# Reading an antibody interface on a rhodanese-like domain

## The starting design and how it sits

The target is a rhodanese-like domain-containing protein from Actinomycetota. The binder is an antibody Fv, a heavy and a light variable domain. Everything below, structures and outcomes alike, is predicted by computation; nothing has been measured.

Target: MTDWEHPADAATAAGYFSARLACETDCADVAVARADPDLGGRLVVIDARSADAYAAGHLPGAVRLPEPTVESLAAFGDDALLVTYCWGPHCNGATKLASRIAALGFGVREMLGGVWGWQQEGFELETQS

Starting design: VH: EVQLQESGPSLVKPSQTLSLTCSVTGDSVTSHRWSWIRKFPGNKLEYMGYINKSGIIFYHPSLKSRISITRDTSKNQYYLQLNSVTTEDTATYYCASEYHGVWGAGTTVTVSS VL: DIVLTQSPATLSVTPGDSVSLSCRASQSVNQRLHWYQQKSHESPRLLIKYARSLASGIPSRFSGSGSGTDFTLSINSVETEDFGMYFCQQKFSVPITFGGGTKLEIK

Computed backbone of the complex, before any changes:
Amino acid sequence: MTDWEHPADAATAAGYFSARLACETDCADVAVARADPDLGGRLVVIDARSADAYAAGHLPGAVRLPEPTVESLAAFGDDALLVTYCWGPHCNGATKLASRIAALGFGVREMLGGVWGWQQEGFELETQS
Amino acid sequence: EVQLQESGPSLVKPSQTLSLTCSVTGDSVTSHRWSWIRKFPGNKLEYMGYINKSGIIFYHPSLKSRISITRDTSKNQYYLQLNSVTTEDTATYYCASEYHGVWGAGTTVTVSS
Amino acid sequence: DIVLTQSPATLSVTPGDSVSLSCRASQSVNQRLHWYQQKSHESPRLLIKYARSLASGIPSRFSGSGSGTDFTLSINSVETEDFGMYFCQQKFSVPITFGGGTKLEIK
């Protein structure tokens, strides 16, 4: 149960939420970045879901990278903006994948809301042909 | 203004090690990703590998067993070492900054007896 | 490996002509396709990054378009300094690959 009487002190909370802002993004910001002529090409949107889920519908231009390596991540440019996503708030697959990518030395953010959040914003999914 | 210049031997014998130096001016070898690329006779380009700002290294899978990329921050240089060369390694070798979109002038290396 | 096929292999034009160079990828590279120019006896230089974004210092007569598998580099009103080799490069998946090039030469 939430201990409403004992929240983290302000310095701890400020540090935590600043780190979250540095490591996370949301669906609207990803959509804006995709459309931006300078950012759009740099963005690499990585679907953390299964191959079947991906095939049934994924964010436009998203790729699967279930076993990231320095080798597979190196193909992206030095200024690549890596973003992971999963099904939605109930799925930590995007967090786990982001943790592995970061452990390999690459910058990464998680898109909050996943596919669920993307569709709630009114954005469409892409399917294979 | 960022400039890169390759230096090293123009002739290497088969089975020897090819060693090249890239001298960088106008930026630090710790600021961005720094690459090695080679161009074979017939204009075929091959991306060999890089070292990034954090010191993380990537090698092309076909070269992984015999390539080494290192750097010396005090000299602002980074290096290519390619072991056990054959005539198939004859090429013009370039160092490059992907961030700046700038390549060195290139150095032609011939592997021959 | 992602194969990049450039066409035509050679394009002969008169200064002032407008031209388009093609690069086709064997599978989607999204927008992660870059264009380089290499003049005789010079090093390659970056022209277009991420399919459409003009690199710093590149004249506005150069432009890029495309996404996925089909990409075009366009030169509006070719100038004498534009003759040389043009290469596309994908940075979508390893190994990073280049196209075979298009030679732009004076007619």

Binder residues carry the prefix H: or L: and are numbered sequentially along each chain; residues without a prefix belong to the target.

In the starting model, the heavy chain faces the helical stretch around Glu71 to Phe76 and the loop at Asp78. H:Arg33 hydrogen-bonds to the backbone of Ala74 and Phe76, while H:Tyr50, H:Ile56 and H:Phe58 pack nearby. The light chain covers Gly41 and Arg42 with L:Tyr50 and L:Arg32, and its third loop lies over Val63 and Ala75.

Each step is judged against the running best. A substitution predicted to improve on it is carried forward; any other is dropped.

## Around Asp78 and Asp79

Step 1. What's the effect of H:arginine 33 to isoleucine, in heavy CDR1, on binding to the target?

Prediction: Neutral. The running best stays as it is. H:Arg33 hydrogen-bonds through its side chain to the backbone of Ala74 and Phe76. H:Ile33 loses those bonds but keeps its own backbone bond to Asp78 and its packing there. The contacts alone do not explain why the loss costs so little.

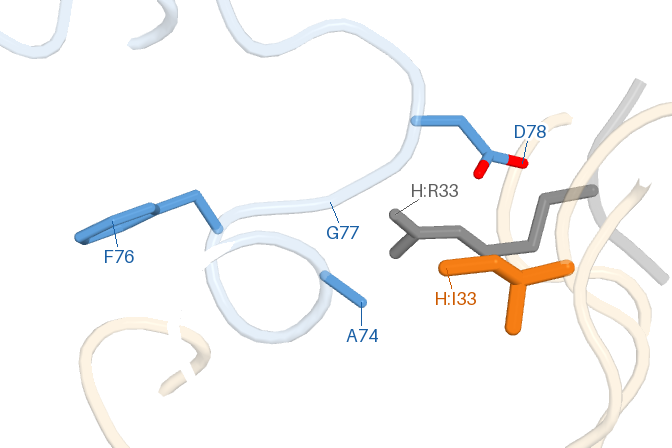
H:arginine 33 to isoleucine, with the old side chain gray, the new one orange and target residues Ala74, Phe76, Gly77 and Asp78 blue. Each close-up shows one of several predicted models, with close polar atoms joined by dashes; only those that persist from model to model count as bonds in the text.

Step 2. How would you describe the impact on binding of H:glutamate 98 to glutamine together with L:tyrosine 50 to serine?

Prediction: Negative, most likely. H:Glu98, in CDR3, has no steady target contact. L:Tyr50, in CDR2, packs on Gly41, Arg42 and Asp79 and hydrogen-bonds to Asp79. The double variant's placement is too uncertain to read new contacts. Serine's small size may leave that surface uncovered, but the two effects are not separated.

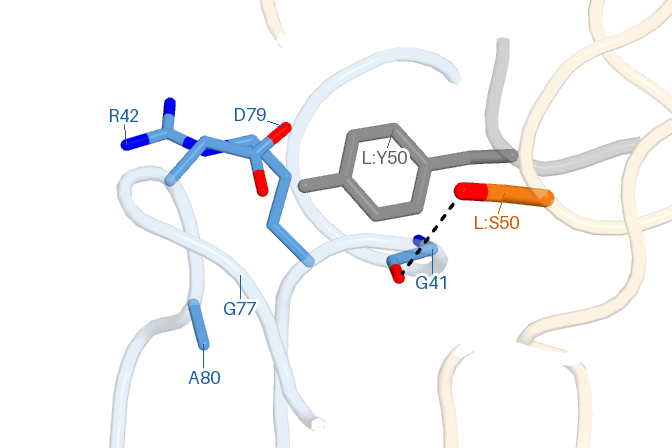
L:tyrosine 50 to serine, near target residues Gly41, Arg42, Gly77, Asp79 and Ala80.

Step 3. I'd be thankful to know whether the H:tyrosine 99 to tryptophan variant, changed in heavy CDR3, loses or gains affinity relative to the running best.

Prediction: It gains affinity, by a large margin, and becomes the running best. H:Tyr99 makes only slight contact with Asp78, whereas H:Trp99 packs on both Asp78 and Asp79. The likely reason is tryptophan's larger aromatic surface.

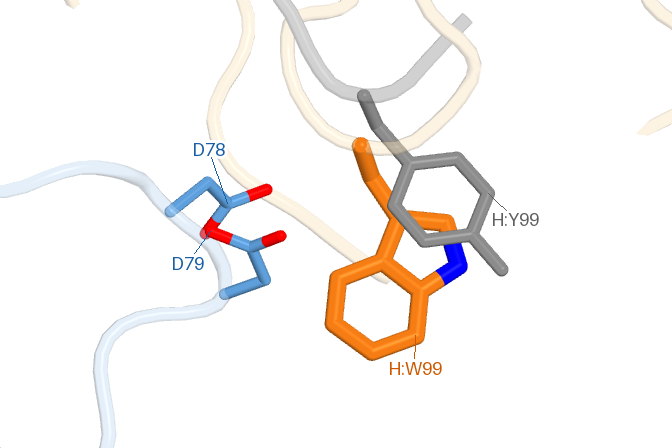
H:tyrosine 99 to tryptophan, beside target residues Asp78 and Asp79.

## Light CDR3, over Val63 and Ala75

Step 4. What's the effect of L:phenylalanine 92 to tyrosine on binding to the target?

Prediction: Negative. L:Phe92 packs on Val63; L:Tyr92 only grazes Val63, Ala75 and Phe76. Hydrogen bonds from L:Asn30 to the Gly61 backbone and from L:Arg32 to the Gly41 backbone also disappear. The added hydroxyl probably suits this nonpolar spot less well.

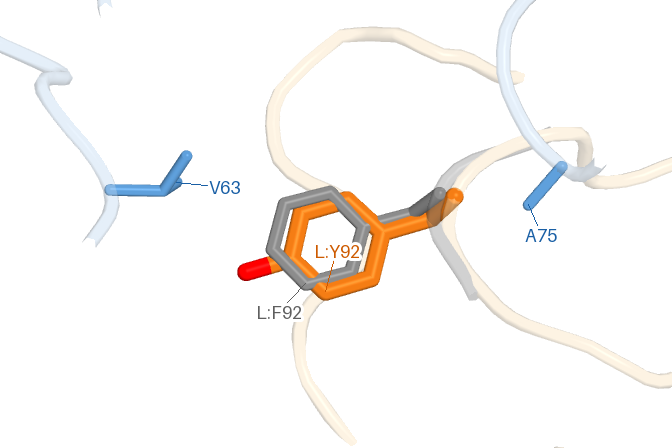
L:phenylalanine 92 to tyrosine, with target residues Val63 and Ala75.

Step 5. How would you describe the impact of L:valine 94 to phenylalanine on binding?

Prediction: Negative, most likely. Both side chains pack on Glu71 and Ala75, so the change shows up elsewhere: H:Arg33 loses its bond to the Phe76 backbone, H:Phe58 its packing on Ala74, and H:Lys64 its salt bridge with Glu71. Phenylalanine's rigid bulk may be disturbing these neighbors.

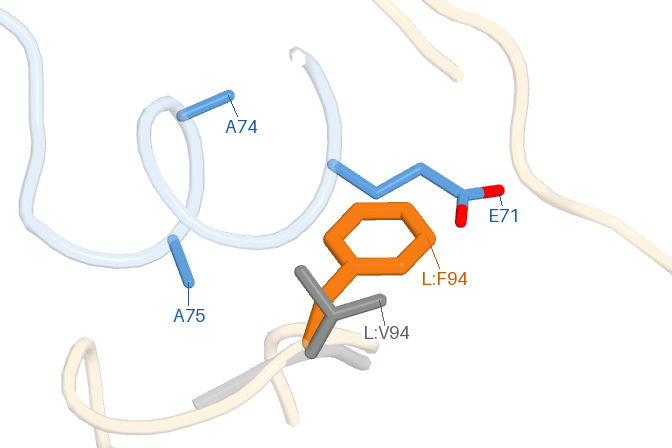
L:valine 94 to phenylalanine, with target residues Glu71, Ala74 and Ala75.

## Across the helical stretch and its flanking loop

Step 6. Could you tell me whether the H:histidine 32 to glycine variant, changed in heavy CDR1, loses or gains affinity relative to the running best?

Prediction: It loses affinity, and heavily. H:His32 has only a slight contact with Asp78, and the glycine variant has no reliable placement. Glycine removes the side chain entirely, yet so small a lost contact does not account for so large a drop.

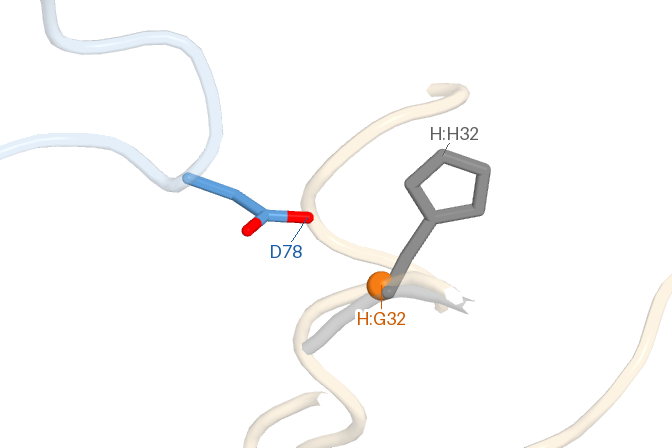
H:histidine 32 to glycine, with the variant laid onto the earlier design's pose, near target residue Asp78.

Step 7. What's the effect of H:phenylalanine 58 to arginine plus L:valine 94 to histidine on binding to the target?

Prediction: Negative. H:Phe58, in CDR2, packs on Glu71 and Ala74; H:Arg58 has only slight contact with Glu71 and Ala75. L:Val94 packs on Glu71 and Ala75; L:His94 holds nothing steadily. The pose shifts, and H:Tyr50 loses its packing on Ala74. More polar side chains probably suit the alanines poorly, though the pair cannot be untangled.

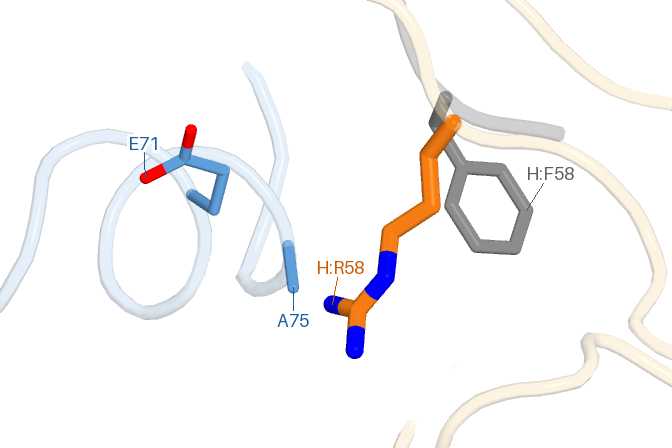
H:phenylalanine 58 to arginine, with the old binder laid onto the new pose, near target residues Glu71 and Ala75.

Step 8. How would you describe the impact on binding of H:tyrosine 50 to leucine together with L:arginine 32 to asparagine?

Prediction: Negative, most likely. H:Tyr50, in CDR2, packs on Ala74, but H:Leu50 has no steady contact. L:Arg32, in CDR1, hydrogen-bonds to the backbone of Gly41 and Leu43 and packs on Val44 and Phe76; L:Asn32 only touches Ala75, Phe76 and Gly77 lightly. A new salt bridge between H:Arg33 and Asp78 does not rescue the prediction. Asparagine may simply be too short, but neither substitution can be blamed alone.

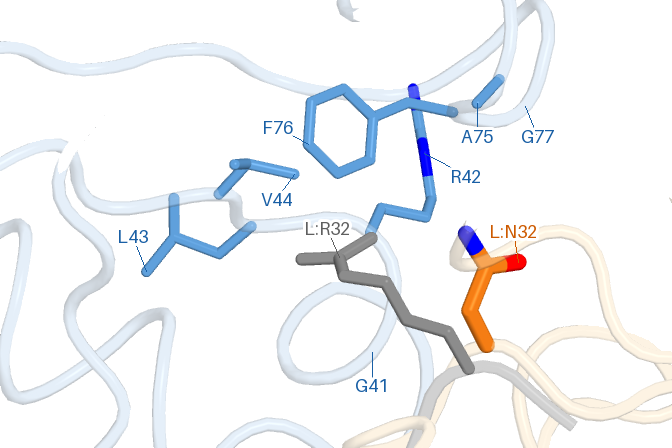
L:arginine 32 to asparagine, among target residues Gly41, Arg42, Leu43, Val44, Ala75, Phe76 and Gly77.

Step 9. Does the H:arginine 33 to tyrosine variant lose or gain affinity relative to the running best?

Prediction: It loses affinity. H:Tyr33 gives up the side-chain bonds to the backbone of Ala74 and Phe76, packs on Gly77 and Asp78, and keeps the backbone bond to Asp78. Isoleucine gave up the same bonds at no predicted cost in the starting design. Here H:Phe58 also loses Ala74, and L:Val94 and L:Ile96 lose Ala75, perhaps because tyrosine is bulky.

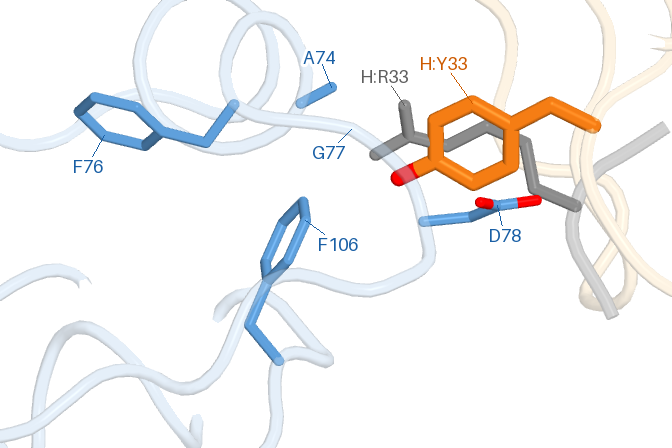
H:arginine 33 to tyrosine, near target residues Ala74, Phe76, Gly77, Asp78 and Phe106.

Step 10. What's the effect of H:isoleucine 56 to valine, in heavy CDR2, on binding to the target?

Prediction: Positive. This variant becomes the running best, keeping H:Trp99. H:Ile56 packs on Val70; H:Val56 packs on Val70, Glu71 and Ala74. The pose shifts: H:Arg33 now bonds to the Ala75 backbone instead of Phe76's, and L:Arg32 gains a bond to the Phe76 backbone. Valine's smaller size may allow the closer fit.

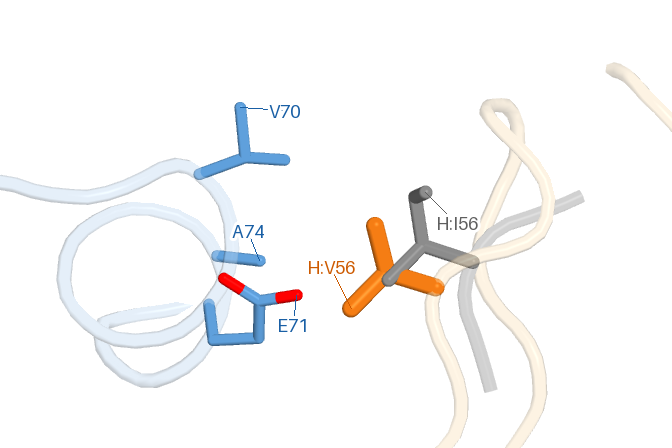
H:isoleucine 56 to valine, with the old binder laid onto the new pose, near target residues Val70, Glu71 and Ala74.

## Light CDR1 and CDR2, over residues 34 to 42

Step 11. How would you describe the impact of L:glutamine 31 to arginine on binding?

Prediction: Negative, most likely. L:Gln31, in CDR1, hydrogen-bonds to the Arg34 backbone and packs on Gly40. L:Arg31 bonds to the Pro37 backbone instead and packs on Gly40 and Gly41, while H:Arg33 loses its bond to the Ala75 backbone. Another positive charge near Arg34 is a plausible drawback.

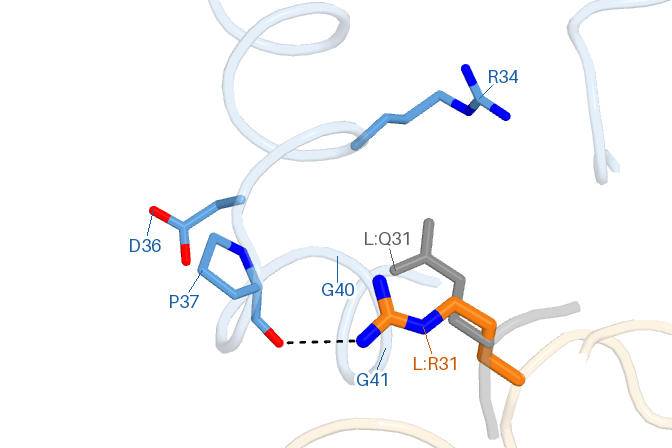
L:glutamine 31 to arginine, with target residues Arg34, Asp36, Pro37, Gly40 and Gly41.

Step 12. Please tell me whether the L:tyrosine 50 to asparagine variant loses or gains affinity relative to the running best.

Prediction: It loses affinity. L:Asn50 keeps the hydrogen bond to Asp79 and packing on Gly41, but not tyrosine's packing on Arg42 and Asp79. Asparagine's smaller, non-aromatic side chain probably covers too little here.

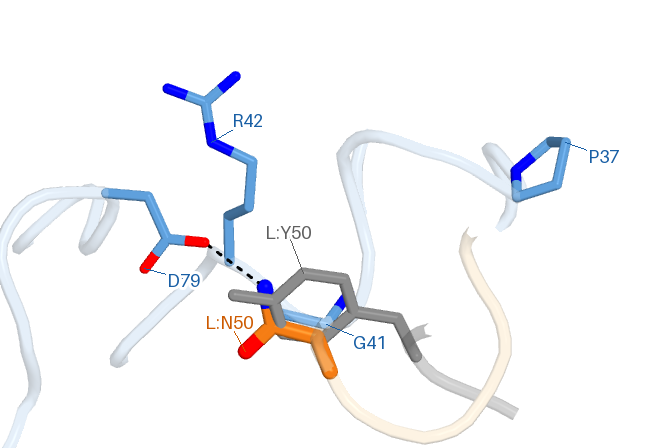
L:tyrosine 50 to asparagine, with target residues Pro37, Gly41, Arg42 and Asp79.

## Back to Ala75, Val70 and Ala74

Step 13. What's the effect of H:isoleucine 57 to leucine plus L:valine 94 to methionine on binding to the target?

Prediction: Positive. The pair joins the running best. H:57, in CDR2, has no steady target contact before or after. L:Val94 now touches Ala75 only slightly, while L:Met94 packs on it, plausibly because methionine is longer and still nonpolar. Still, the gain belongs to the pair.

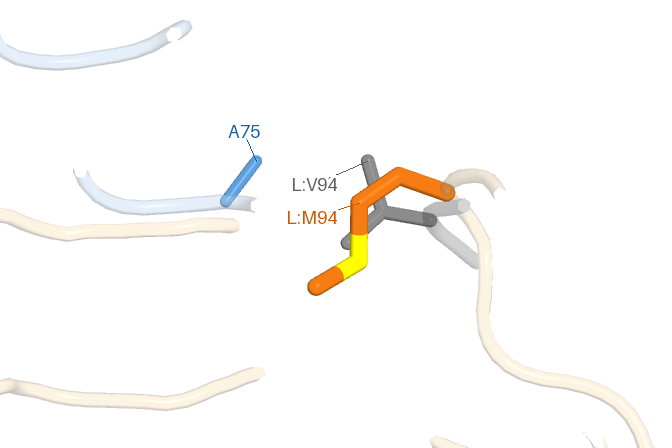
L:valine 94 to methionine, with target residue Ala75.

Step 14. How would you describe the impact of H:valine 56 to arginine on binding?

Prediction: Negative, most likely, and severely so. H:Val56 packs on Val70, Glu71 and Ala74. H:Arg56 instead bonds to the Leu104 backbone and packs on Gly105. The pose shifts, and L:Gln31 loses Arg34 and Gly40. A long charged side chain is probably a poor match for Val70 and Ala74.

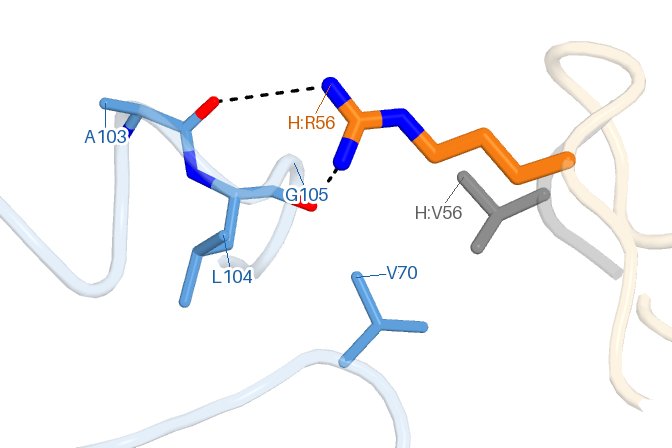
H:valine 56 to arginine, with the old binder laid onto the new pose, near target residues Val70, Ala103, Leu104 and Gly105.

Step 15. Does the variant with H:arginine 33 to glutamine and H:histidine 100 to asparagine lose or gain affinity relative to the running best?

Prediction: It loses affinity, heavily. H:Gln33 keeps the backbone bond to Asp78 but not arginine's side-chain bonds to the backbone of Ala74 and Ala75, perhaps because it is shorter. H:100, in CDR3, has no steady contact either way. H:Trp99 also loses Asp79, and H:Val56 loses Ala74. The two substitutions are not separated.

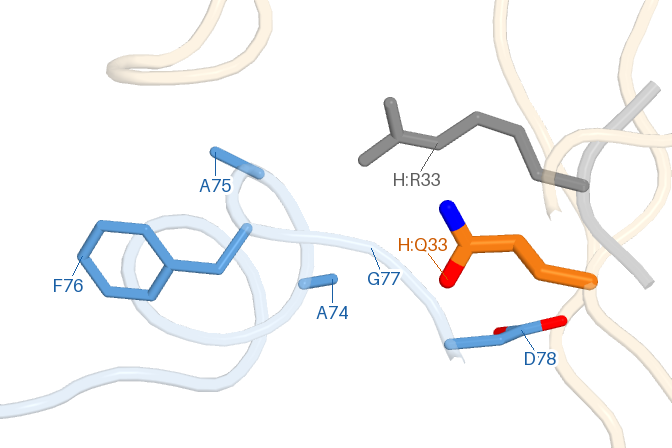
H:arginine 33 to glutamine, with target residues Ala74, Ala75, Phe76, Gly77 and Asp78.

## Light CDR2, at Ala35, Pro37 and Asp38

Step 16. What's the effect of L:arginine 52 to isoleucine plus L:serine 53 to leucine on binding to the target?

Prediction: Negative, and strongly. L:Arg52 hydrogen-bonds to the Ala35 backbone and packs on Pro37; L:Ile52 has no steady contact. L:Ser53 hydrogen-bonds to Asp38; L:Leu53 packs on Pro37 instead. The pose shifts, and H:Val56 loses Glu71 and Ala74. Neither nonpolar side chain can replace the lost hydrogen bonds, a likely reason for the drop, though the pair shares the blame.

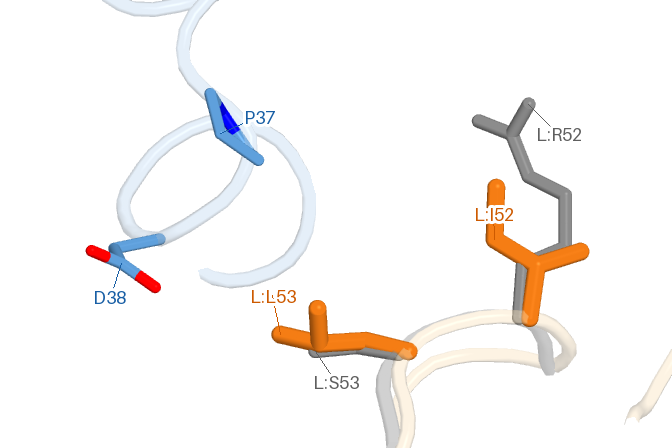
L:arginine 52 to isoleucine and L:serine 53 to leucine, with the old binder laid onto the new pose, near target residues Pro37 and Asp38.

Step 17. How would you describe the impact of L:arginine 52 to proline on binding?

Prediction: Negative, most likely, and again by a large margin. With L:Ser53 untouched, this isolates position 52. L:Pro52 has no steady contact, so the Ala35 bond and Pro37 packing vanish, and H:Val56 again loses Glu71 and Ala74. Proline's side chain is short and cannot hydrogen-bond, which probably matters here.

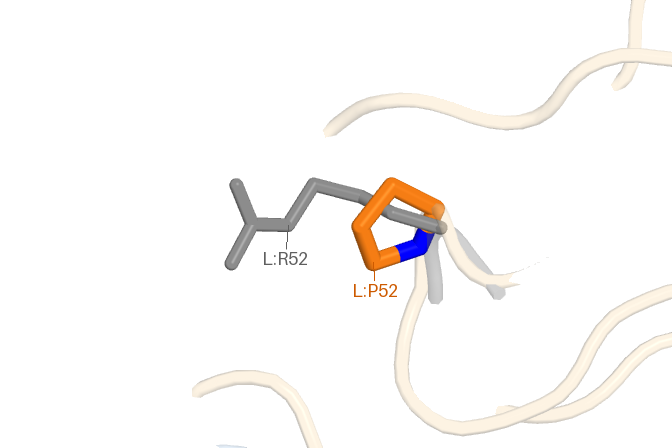
L:arginine 52 to proline, with the old binder laid onto the new pose and no target residue close enough to be drawn.

## The overall best

The overall best is the running best from step 13, with H:Trp99, H:Val56, H:Leu57 and L:Met94. It is predicted to bind far better than the starting design.

Final design: VH: EVQLQESGPSLVKPSQTLSLTCSVTGDSVTSHRWSWIRKFPGNKLEYMGYINKSGVLFYHPSLKSRISITRDTSKNQYYLQLNSVTTEDTATYYCASEWHGVWGAGTTVTVSS VL: DIVLTQSPATLSVTPGDSVSLSCRASQSVNQRLHWYQQKSHESPRLLIKYARSLASGIPSRFSGSGSGTDFTLSINSVETEDFGMYFCQQKFSMPITFGGGTKLEIK

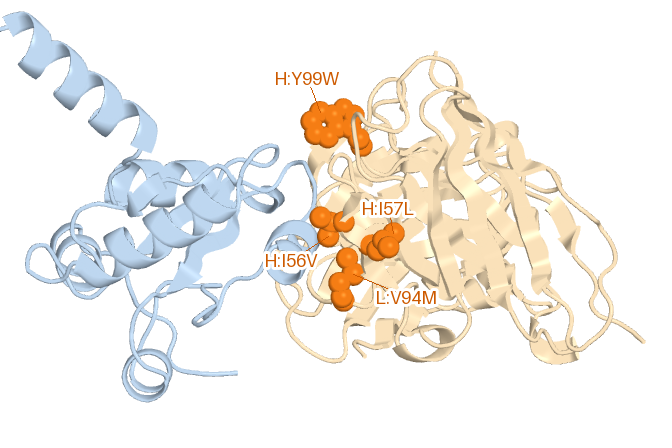
The whole final complex, target pale blue and binder pale orange, with the side chains that differ from the start as orange spheres.

## What this target wants from a binder

The predictions favor a broad aromatic at H:99, against Asp78 and Asp79, and a compact nonpolar side chain at H:56, against Val70 and Ala74; arginine there is strongly disfavored. Near Ala75, L:94 seems to want a slim, nonpolar side chain. Phenylalanine fares worse there, while the cases for methionine and against histidine rest on paired substitutions.

On the light chain, the predictions favor keeping L:Arg52 for Ala35 and Pro37, L:Tyr50 for Gly41, Arg42 and Asp79, L:Gln31 beside Arg34, and L:Phe92 on Val63. L:Ser53 and L:Arg32 look useful through their hydrogen bonds, but were only changed alongside others.

H:33 is less clear: isoleucine is tolerated in the starting design, tyrosine is not, and glutamine fails only in company. H:His32 appears worth keeping, for reasons its contacts do not show. Overall, the advice is to avoid charge against the nonpolar helix surface, bulk where neighbors are tightly placed, and small replacements for side chains that reach across the target.